Interviewer: How does a small protein hold a surface that mixes water-shy side chains, charged arginines and exposed backbone? The target is glyoxylate reductase from Halobacteria, possibly just one domain, and the minibinder has 76 residues.

Target: MRVLVTDPIADAGIERLRAAGHEVVTAYDAAGTALLDAVADADGLIVRSGTDVTEELFAAAPDLQIVGRAGIGVDNIDIDAATDHGVIVANAPEGTSAQLPNTPLE

Starting binder: DNNFSKEKFINKLKNISKSILEIILVVREEVLLEAEGYDIIPFEIYLKDGNVLVFLFSYEELEMAIEALREYIESQ

Co-folded model of the target and the binder:
């Protein structure tokens, strides 16, 4: 896959993807039109907190199959937009700690 | 000492392609690097059809899940 990484991750993760045969492109300060240009031919996108994954991004990336959120956090990826575009999302919501619970009441 | 089962975890992922699982593995390893200090770390995969796979892991269970996923990918 052609994998775009827009926020820093550990070098070992990038190396593992390249060793598996993926083409990994890093663009750690991509924003606005630079981000949309970079994602246009991506099959996979890895983000952290510094990149918002929006309907506009999905529309600009017709070949995108997956968005992965590296690290803990969830609110920068528009899940409904991902589903509308047939894109898988892997993320990790904020966990619980010895502090007060953050889980919404349902 | 917990309820984690490698077989149950992997069985829920068997319909996801190897290439996509390789990306999921990398992002989960990044979660593990940040997971210290949390009692429970959720692991979510939103599928193409809008369904979601949700796992609630302790730190040790997240380590076991990452190892199980790595082994599964290598066996494909």

Designer: It begins with its second helix against the hydrophobic and charged groups, and a strand paired with the target's backbone. All structures and outcomes here are computed, so experiments might disagree.

Interviewer: The first candidate is S5D/I23V/Y46H. Binder Ser5 has no steady contact, Ile23 touches target Met1, Val3, Ile46 and Ile66, and Tyr46 meets target Ile79 and Val89. How would you characterise the outcome?

Designer: Predicted binding improves, making this the incumbent, the best so far. Val23 retains target Ile46 and Ile66. His46 keeps tyrosine's contacts and adds a hydrogen bond to target Asn91, which may help, though no replacement is isolated.

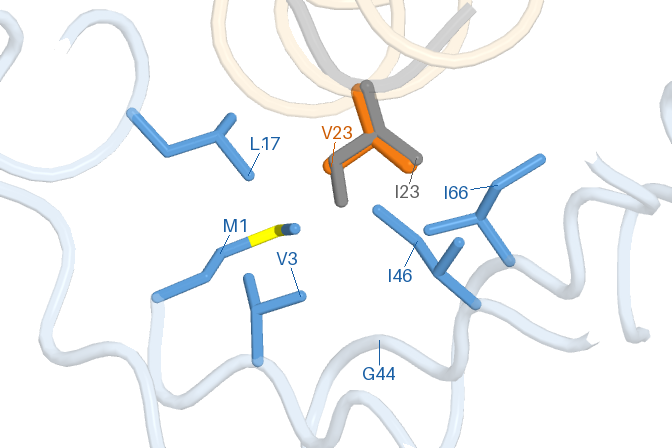
I23V near target Met1, Val3, Ile46 and Ile66, with the old side chain gray, the new orange and the target blue. The close-ups each come from a single predicted structure, whose polar contacts are dashed; the text goes by what most predictions agree on, which may be fewer bonds.

Interviewer: Binder Glu44 pairs its backbone with target Asn91 and touches Pro93. Does E44N bind more tightly or more loosely?

Designer: Neither, in the prediction, so the incumbent stays. Asn44 adds packing against Asn91, but the backbone bond probably matters more.

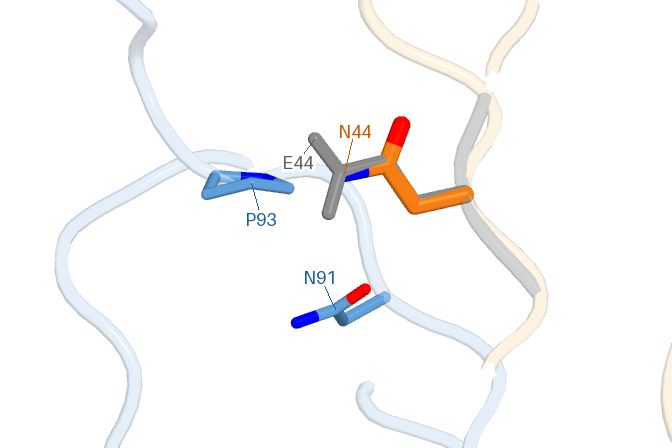
E44N beside target Asn91 and Pro93.

Interviewer: D39Q/E44Q changes that same glutamate and binder Asp39, now without a steady partner. Would you expect a looser hold?

Designer: No, the modelled hold is essentially unchanged. Gln39 grazes target Ala98 and Gln44 preserves glutamate's contacts, so neither charge seems necessary.

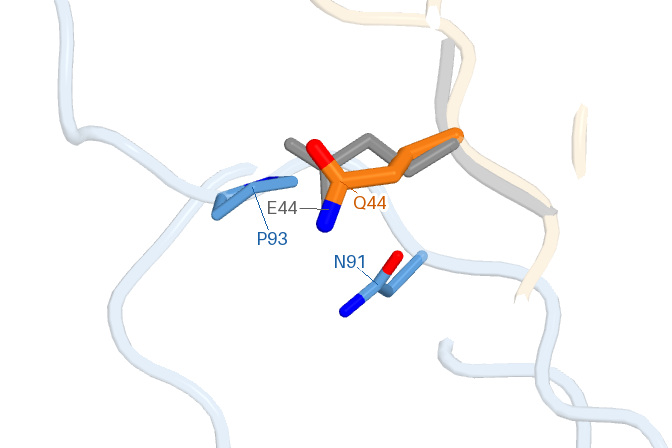
E44Q beside target Asn91 and Pro93.

Interviewer: Does S19E/V23Y/L33V strengthen binding? Binder Ser19 touches target Met1, Val23 meets Ile46 and Ile66, and Leu33 brushes Ala10.

Designer: No, predicted binding weakens. Glu19 moves to target His22 and Val33 loses touch. Tyr23 reaches further, hydrogen bonding to the backbone of target Leu45 and Gly68, but contacts slip at binder Ile20, Val27 and His46. The ring may crowd the interface.

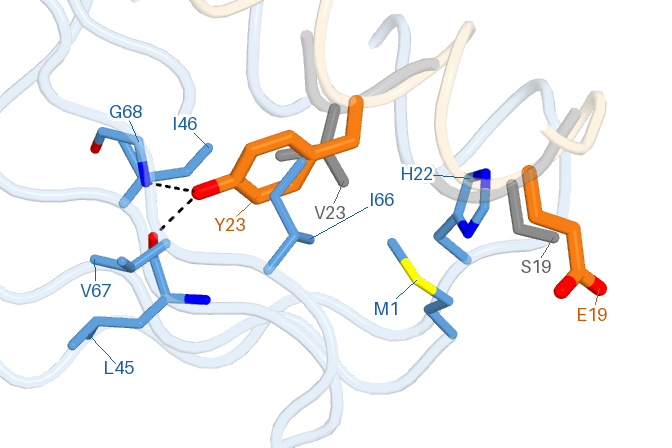
V23Y and S19E among target Met1, His22, Leu45, Ile46, Ile66 and Gly68.

Interviewer: I need at least the incumbent's binding. Does I20D clear that bar, given that binder Ile20 rests on target Ile66 and Ile88?

Designer: No, it falls far short in the prediction, with no reliable placement. Burying a carboxylate against isoleucines would strip its water without supplying a polar partner.

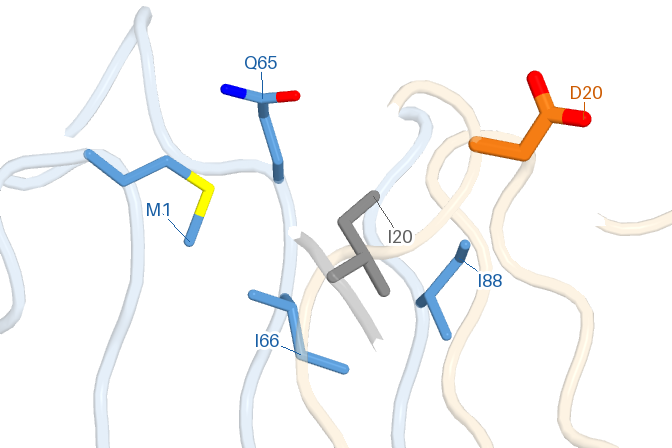
I20D laid onto the earlier pose, near target Ile66 and Ile88.

Interviewer: Characterise E22R/E30S/V31L. Binder Glu22 hydrogen bonds to target His22, and Val31 touches Gly71 and Ala92. Glu30 meets target Ile9 and Ala70, bonds to Ala10's backbone and forms a salt bridge with Arg48.

Designer: Predicted binding is severely impaired. Arg22 merely rests on the histidine, Leu31 meets target Ile72 and Ala92, and Ser30 retains only Ala70. Serine's short reach is a plausible cause, though the replacements come together.

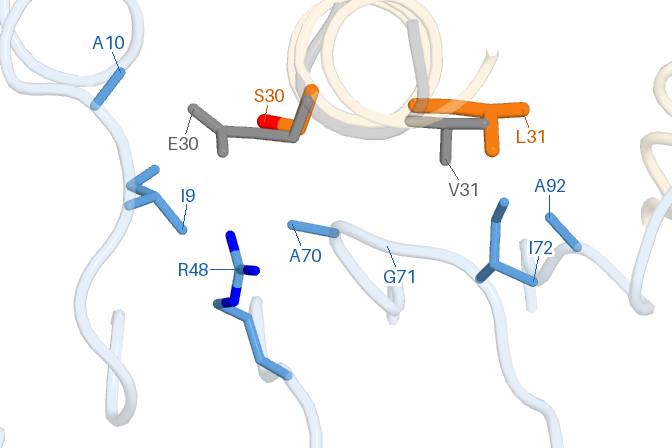
E30S and V31L near target Ile9, Ala10, Arg48, Ala70, Ile72 and Ala92.

Interviewer: E30Q takes the charge from that same binder glutamate. Tighter or looser?

Designer: About level, as modelled. Gln30 loses the salt bridge but keeps the packing and the bond to target Ala10, suggesting that length and hydrogen bonding outweigh charge.

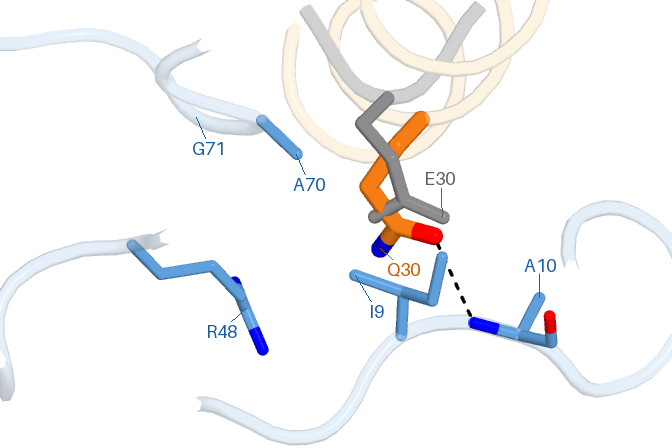
E30Q near target Ile9, Ala10, Arg48 and Ala70.

Interviewer: Binder Leu25 leans on target Arg16, and Glu29 forms a salt bridge with it. Should L25Y/E29D loosen the hold?

Designer: Yes, the predicted hold is far looser, with no dependable pose. Aspartate may be too short or tyrosine too bulky, but there are no trustworthy contacts to decide it.

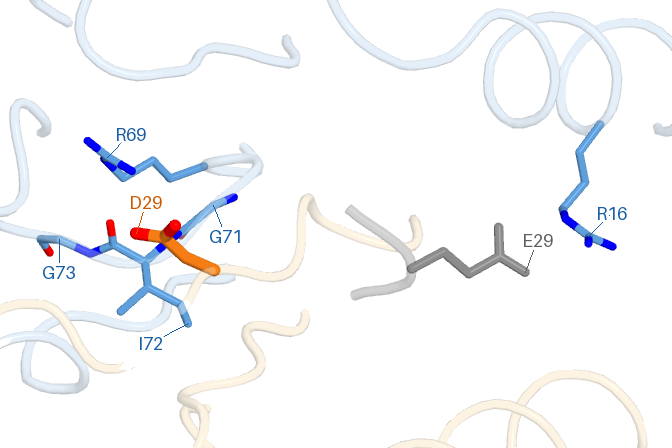
E29D laid onto the earlier pose, with target Arg16, Arg69 and Ile72.

Interviewer: Binder Glu34 pairs with target Arg48, touches Gly71 and bonds to Ile72's backbone. Does E34Q strengthen binding?

Designer: No, computed binding stays about the same. Gln34 bonds to target Ala70's backbone instead, and binder Val27 and Val31 gain contact with that alanine, perhaps offsetting the lost salt bridge.

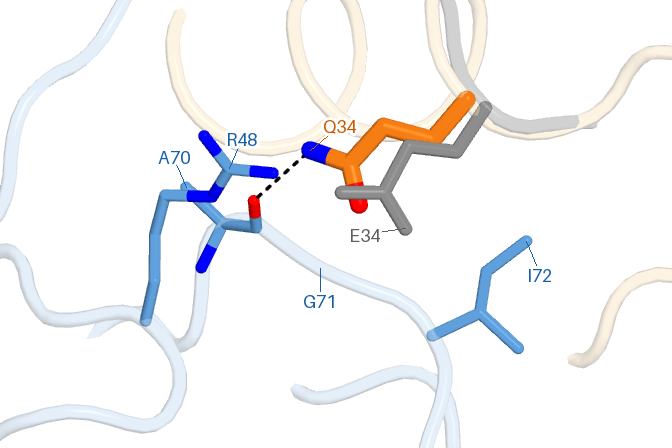
E34Q near target Arg48, Ala70, Gly71 and Ile72.

Interviewer: Does V23I/V26A/P42G at least match the incumbent? Binder Val23 meets target Ile46 and Ile66, Val26 covers Gly13, Arg16 and Leu17, and Pro42 touches Pro93.

Designer: No, it is predicted to fall short. Ile23 adds target Val3 and Gly42 makes a backbone bond with Pro93, but Ala26 keeps only Leu17. Thinner packing or a floppier strand could be responsible.

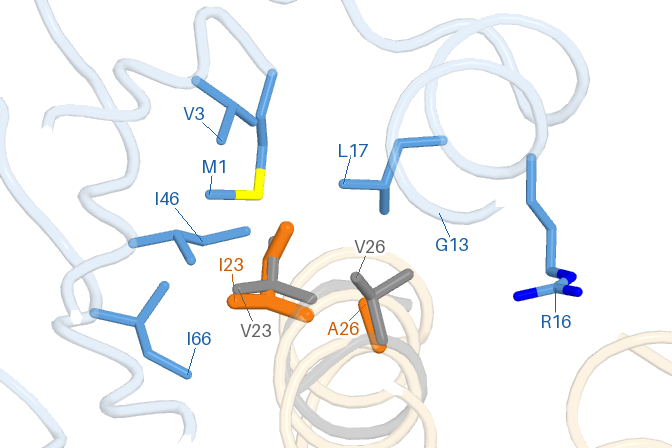
V23I and V26A near target Val3, Gly13, Arg16, Leu17, Ile46 and Ile66.

Interviewer: What about V31L/I40L/H46L? Binder Val31 touches target Gly71 and Ala92, Ile40 has no steady contact, and His46 meets Ile79, Val89 and Asn91.

Designer: Modelled binding is impaired. Leu31 adds target Ile72 and Leu40 skims the loop around Thr96. Leu46 preserves the packing and backbone pairing but loses the Asn91 hydrogen bond, possibly part of the cost.

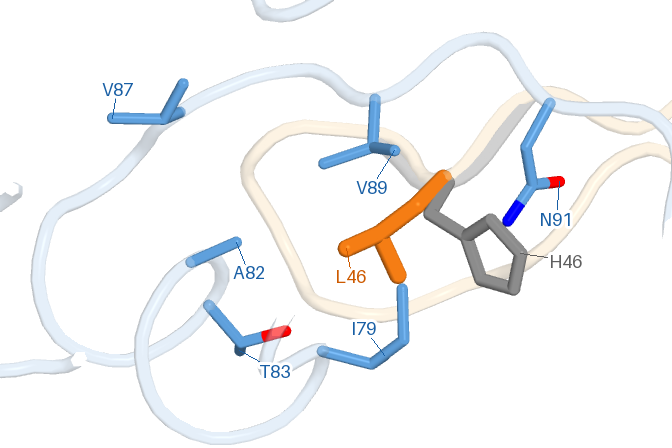
H46L near target Ile79, Val89 and Asn91.

Interviewer: V23I/E34D alters binder Val23, on target Ile46 and Ile66, and Glu34, by Arg48, Gly71 and Ile72. Which way does binding go?

Designer: It is predicted to be much looser. The binder shifts, and neither new residue keeps a steady contact. Ile23 sits well in the starting design, so I suspect aspartate's shorter reach.

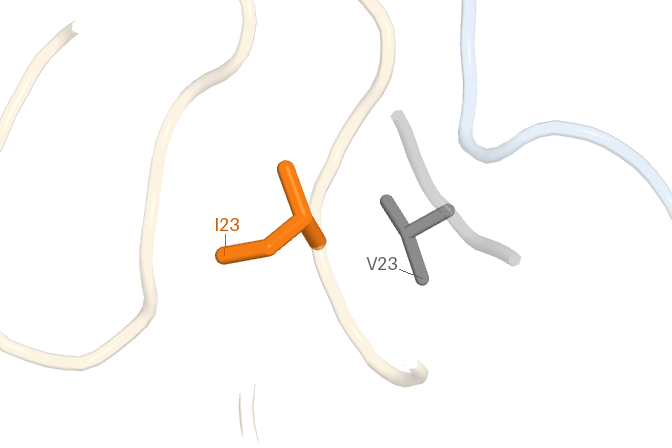
V23I with the old binder laid onto the new pose, and no target residue near enough to draw.

Interviewer: Would you expect E44L to loosen things, with leucine replacing the binder glutamate beside target Asn91 and Pro93?

Designer: No, the computed hold is about the same. Leu44 keeps both contacts, as befits a position that apparently works through its backbone.

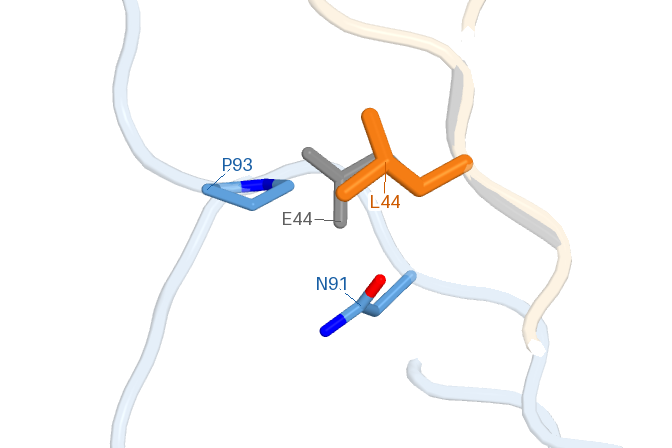
E44L beside target Asn91 and Pro93.

Interviewer: Is V27K/E34N/I41V stronger? Binder Val27 lies on target Ile46, Gly68 and Arg69, Glu34 pairs with Arg48, and Ile41 grazes Ile72.

Designer: No, predicted binding is far weaker, and no credible pose emerges. Lysine may bury a charge in a snug hydrophobic spot, while asparagine shortens position 34. Their shares cannot be separated.

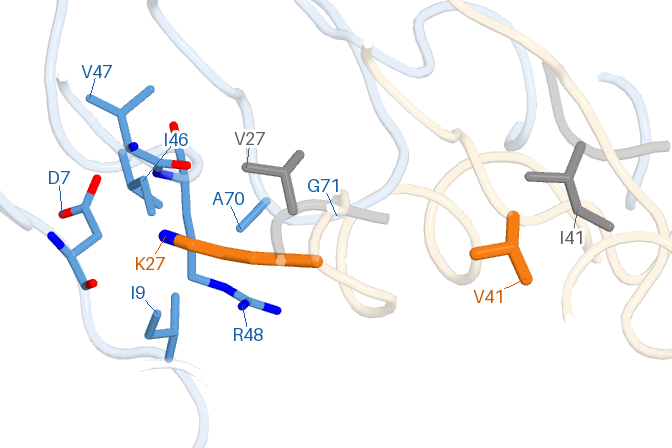
V27K and I41V laid onto the earlier pose, near target Ile46, Arg48 and Ala70.

Interviewer: Does D1S/E44N meet the incumbent's standard? Binder Asp1 has no steady partner, and Glu44 meets target Asn91 and Pro93.

Designer: Yes, it surpasses it in the prediction and takes over. Asn44 again packs against Asn91, yet E44N alone is neutral and Ser1 makes no steady contact. The contacts leave this gain unexplained.

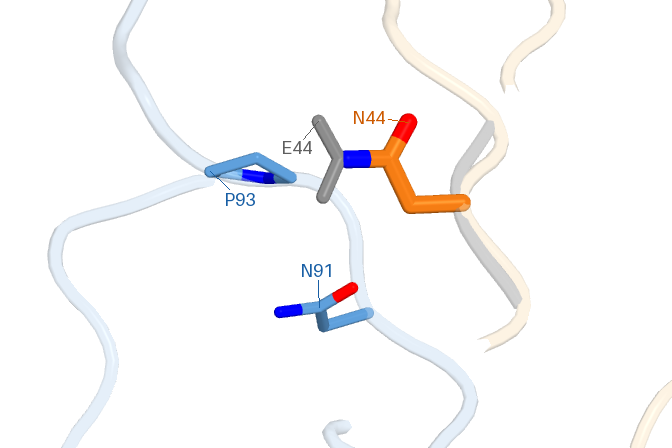
E44N beside target Asn91 and Pro93.

Interviewer: How does I20D fare in this new incumbent, where binder Ile20 still meets target Ile66 and Ile88?

Designer: Predicted binding is badly impaired again. The pose moves and Asp20 has no stable contact, reinforcing the inference that this patch rejects a carboxylate.

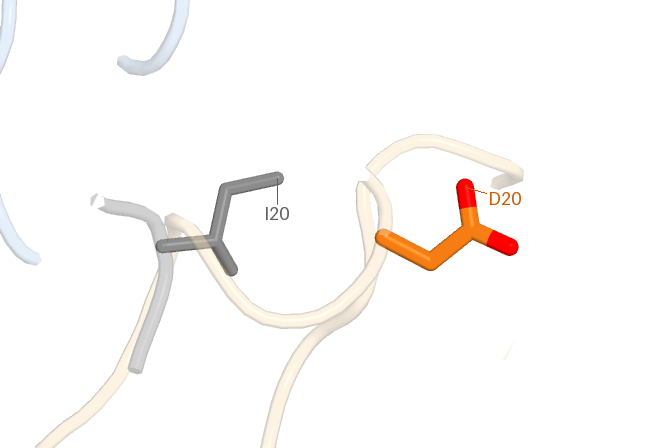
I20D with the old binder laid onto the new pose, and no target residue near enough to draw.

Interviewer: I20M/N44S/R70I changes that isoleucine, binder Asn44 by target Asn91 and Pro93, and binder Arg70, near the like charge of target Arg16. Tighter or looser?

Designer: Looser, as modelled, although Ile70 removes the repulsion. Met20 trades target Ile88 for Gln65, and Ser44 keeps its backbone bond but loses Pro93. The lost packing may outweigh the electrostatic relief.

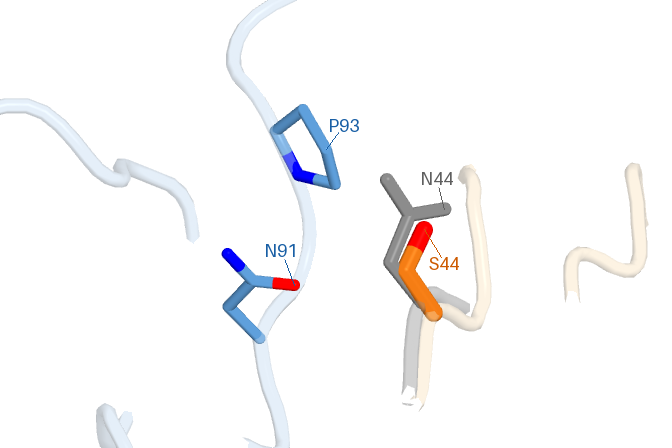
N44S beside target Asn91 and Pro93.

Interviewer: Should N11E/N44E/H46Y loosen the hold? Binder Asn11 has no steady contact, Asn44 meets target Asn91 and Pro93, and His46 meets Ile79, Val89 and Asn91.

Designer: Yes, the predicted hold loosens. Glu11 finds no partner, Glu44 stops packing on Asn91, and Tyr46 loses the hydrogen bond to it. Since position 44 tolerates glutamate earlier, losing histidine is the likelier cause.

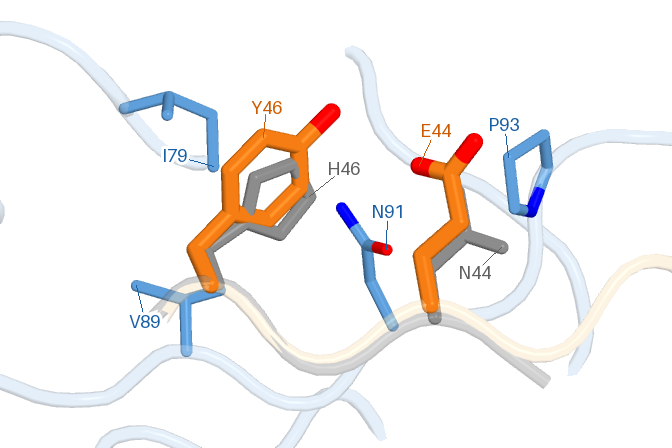
H46Y and N44E near target Ile79, Val89, Asn91 and Pro93.

Interviewer: Binder Arg28 touches target Ala90 and bonds to Asn91's backbone. Does R28M strengthen binding?

Designer: Yes, predicted binding strengthens, and this becomes the incumbent. Met28 has no steady target contact, but binder Tyr38 gains target Gly95 and Thr96, and Asp39 pairs its backbone with Thr96. Removing arginine may let that loop settle.

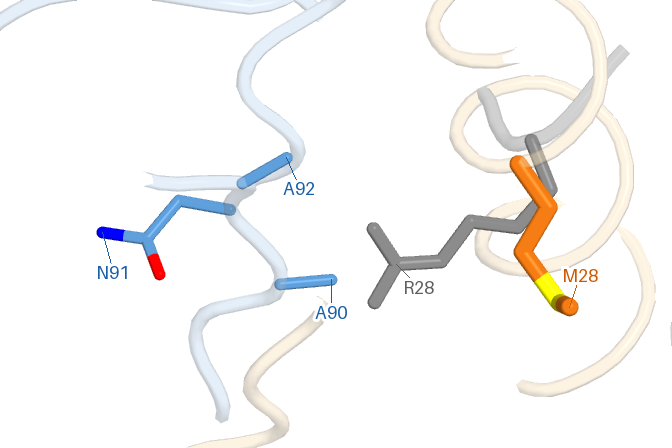
R28M near target Ala90, Asn91 and Ala92.

Interviewer: Which design is best overall?

Designer: The one carrying D1S/S5D/I23V/R28M/E44N/Y46H. It is predicted to bind far better than the start, with a confidently modelled interface.

Final binder: SNNFDKEKFINKLKNISKSILEVILVVMEEVLLEAEGYDIIPFNIHLKDGNVLVFLFSYEELEMAIEALREYIESQ

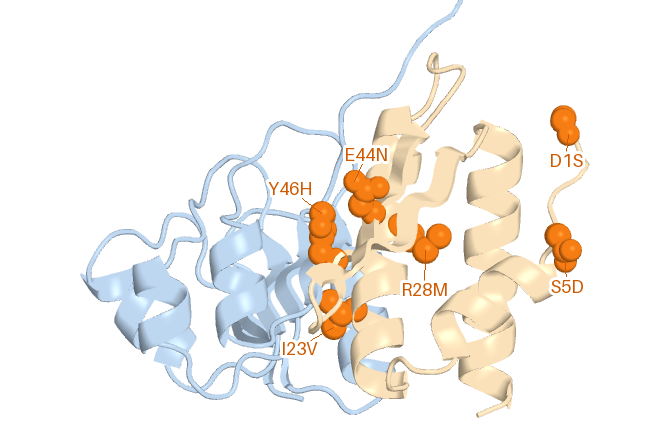
The final complex, with the target pale blue, the binder pale orange and side chains changed from the start as orange spheres.

Interviewer: What does this target want from a binder?

Designer: The predictions favor compact hydrophobic side chains along the helix: Ile20 against target Ile66 and Ile88, and valines at 23, 26, 27 and 31. Binder positions 30 and 34 appear to need long polar side chains that reach the target's backbone, with glutamine tolerated at either one. Binder Glu29 is best kept beside target Arg16.

On the strand, they favor backbone pairing with target Val89 and Asn91, histidine at 46, and a range of side chains at 44. Methionine is preferred to arginine at 28, with the binder's loop lying along target Thr96. The clearest thing to avoid is aspartate at 20. On evidence from combined replacements, the predictions also discourage tyrosine at 23, lysine at 27, and shorter side chains at 26, 29, 30 and 34.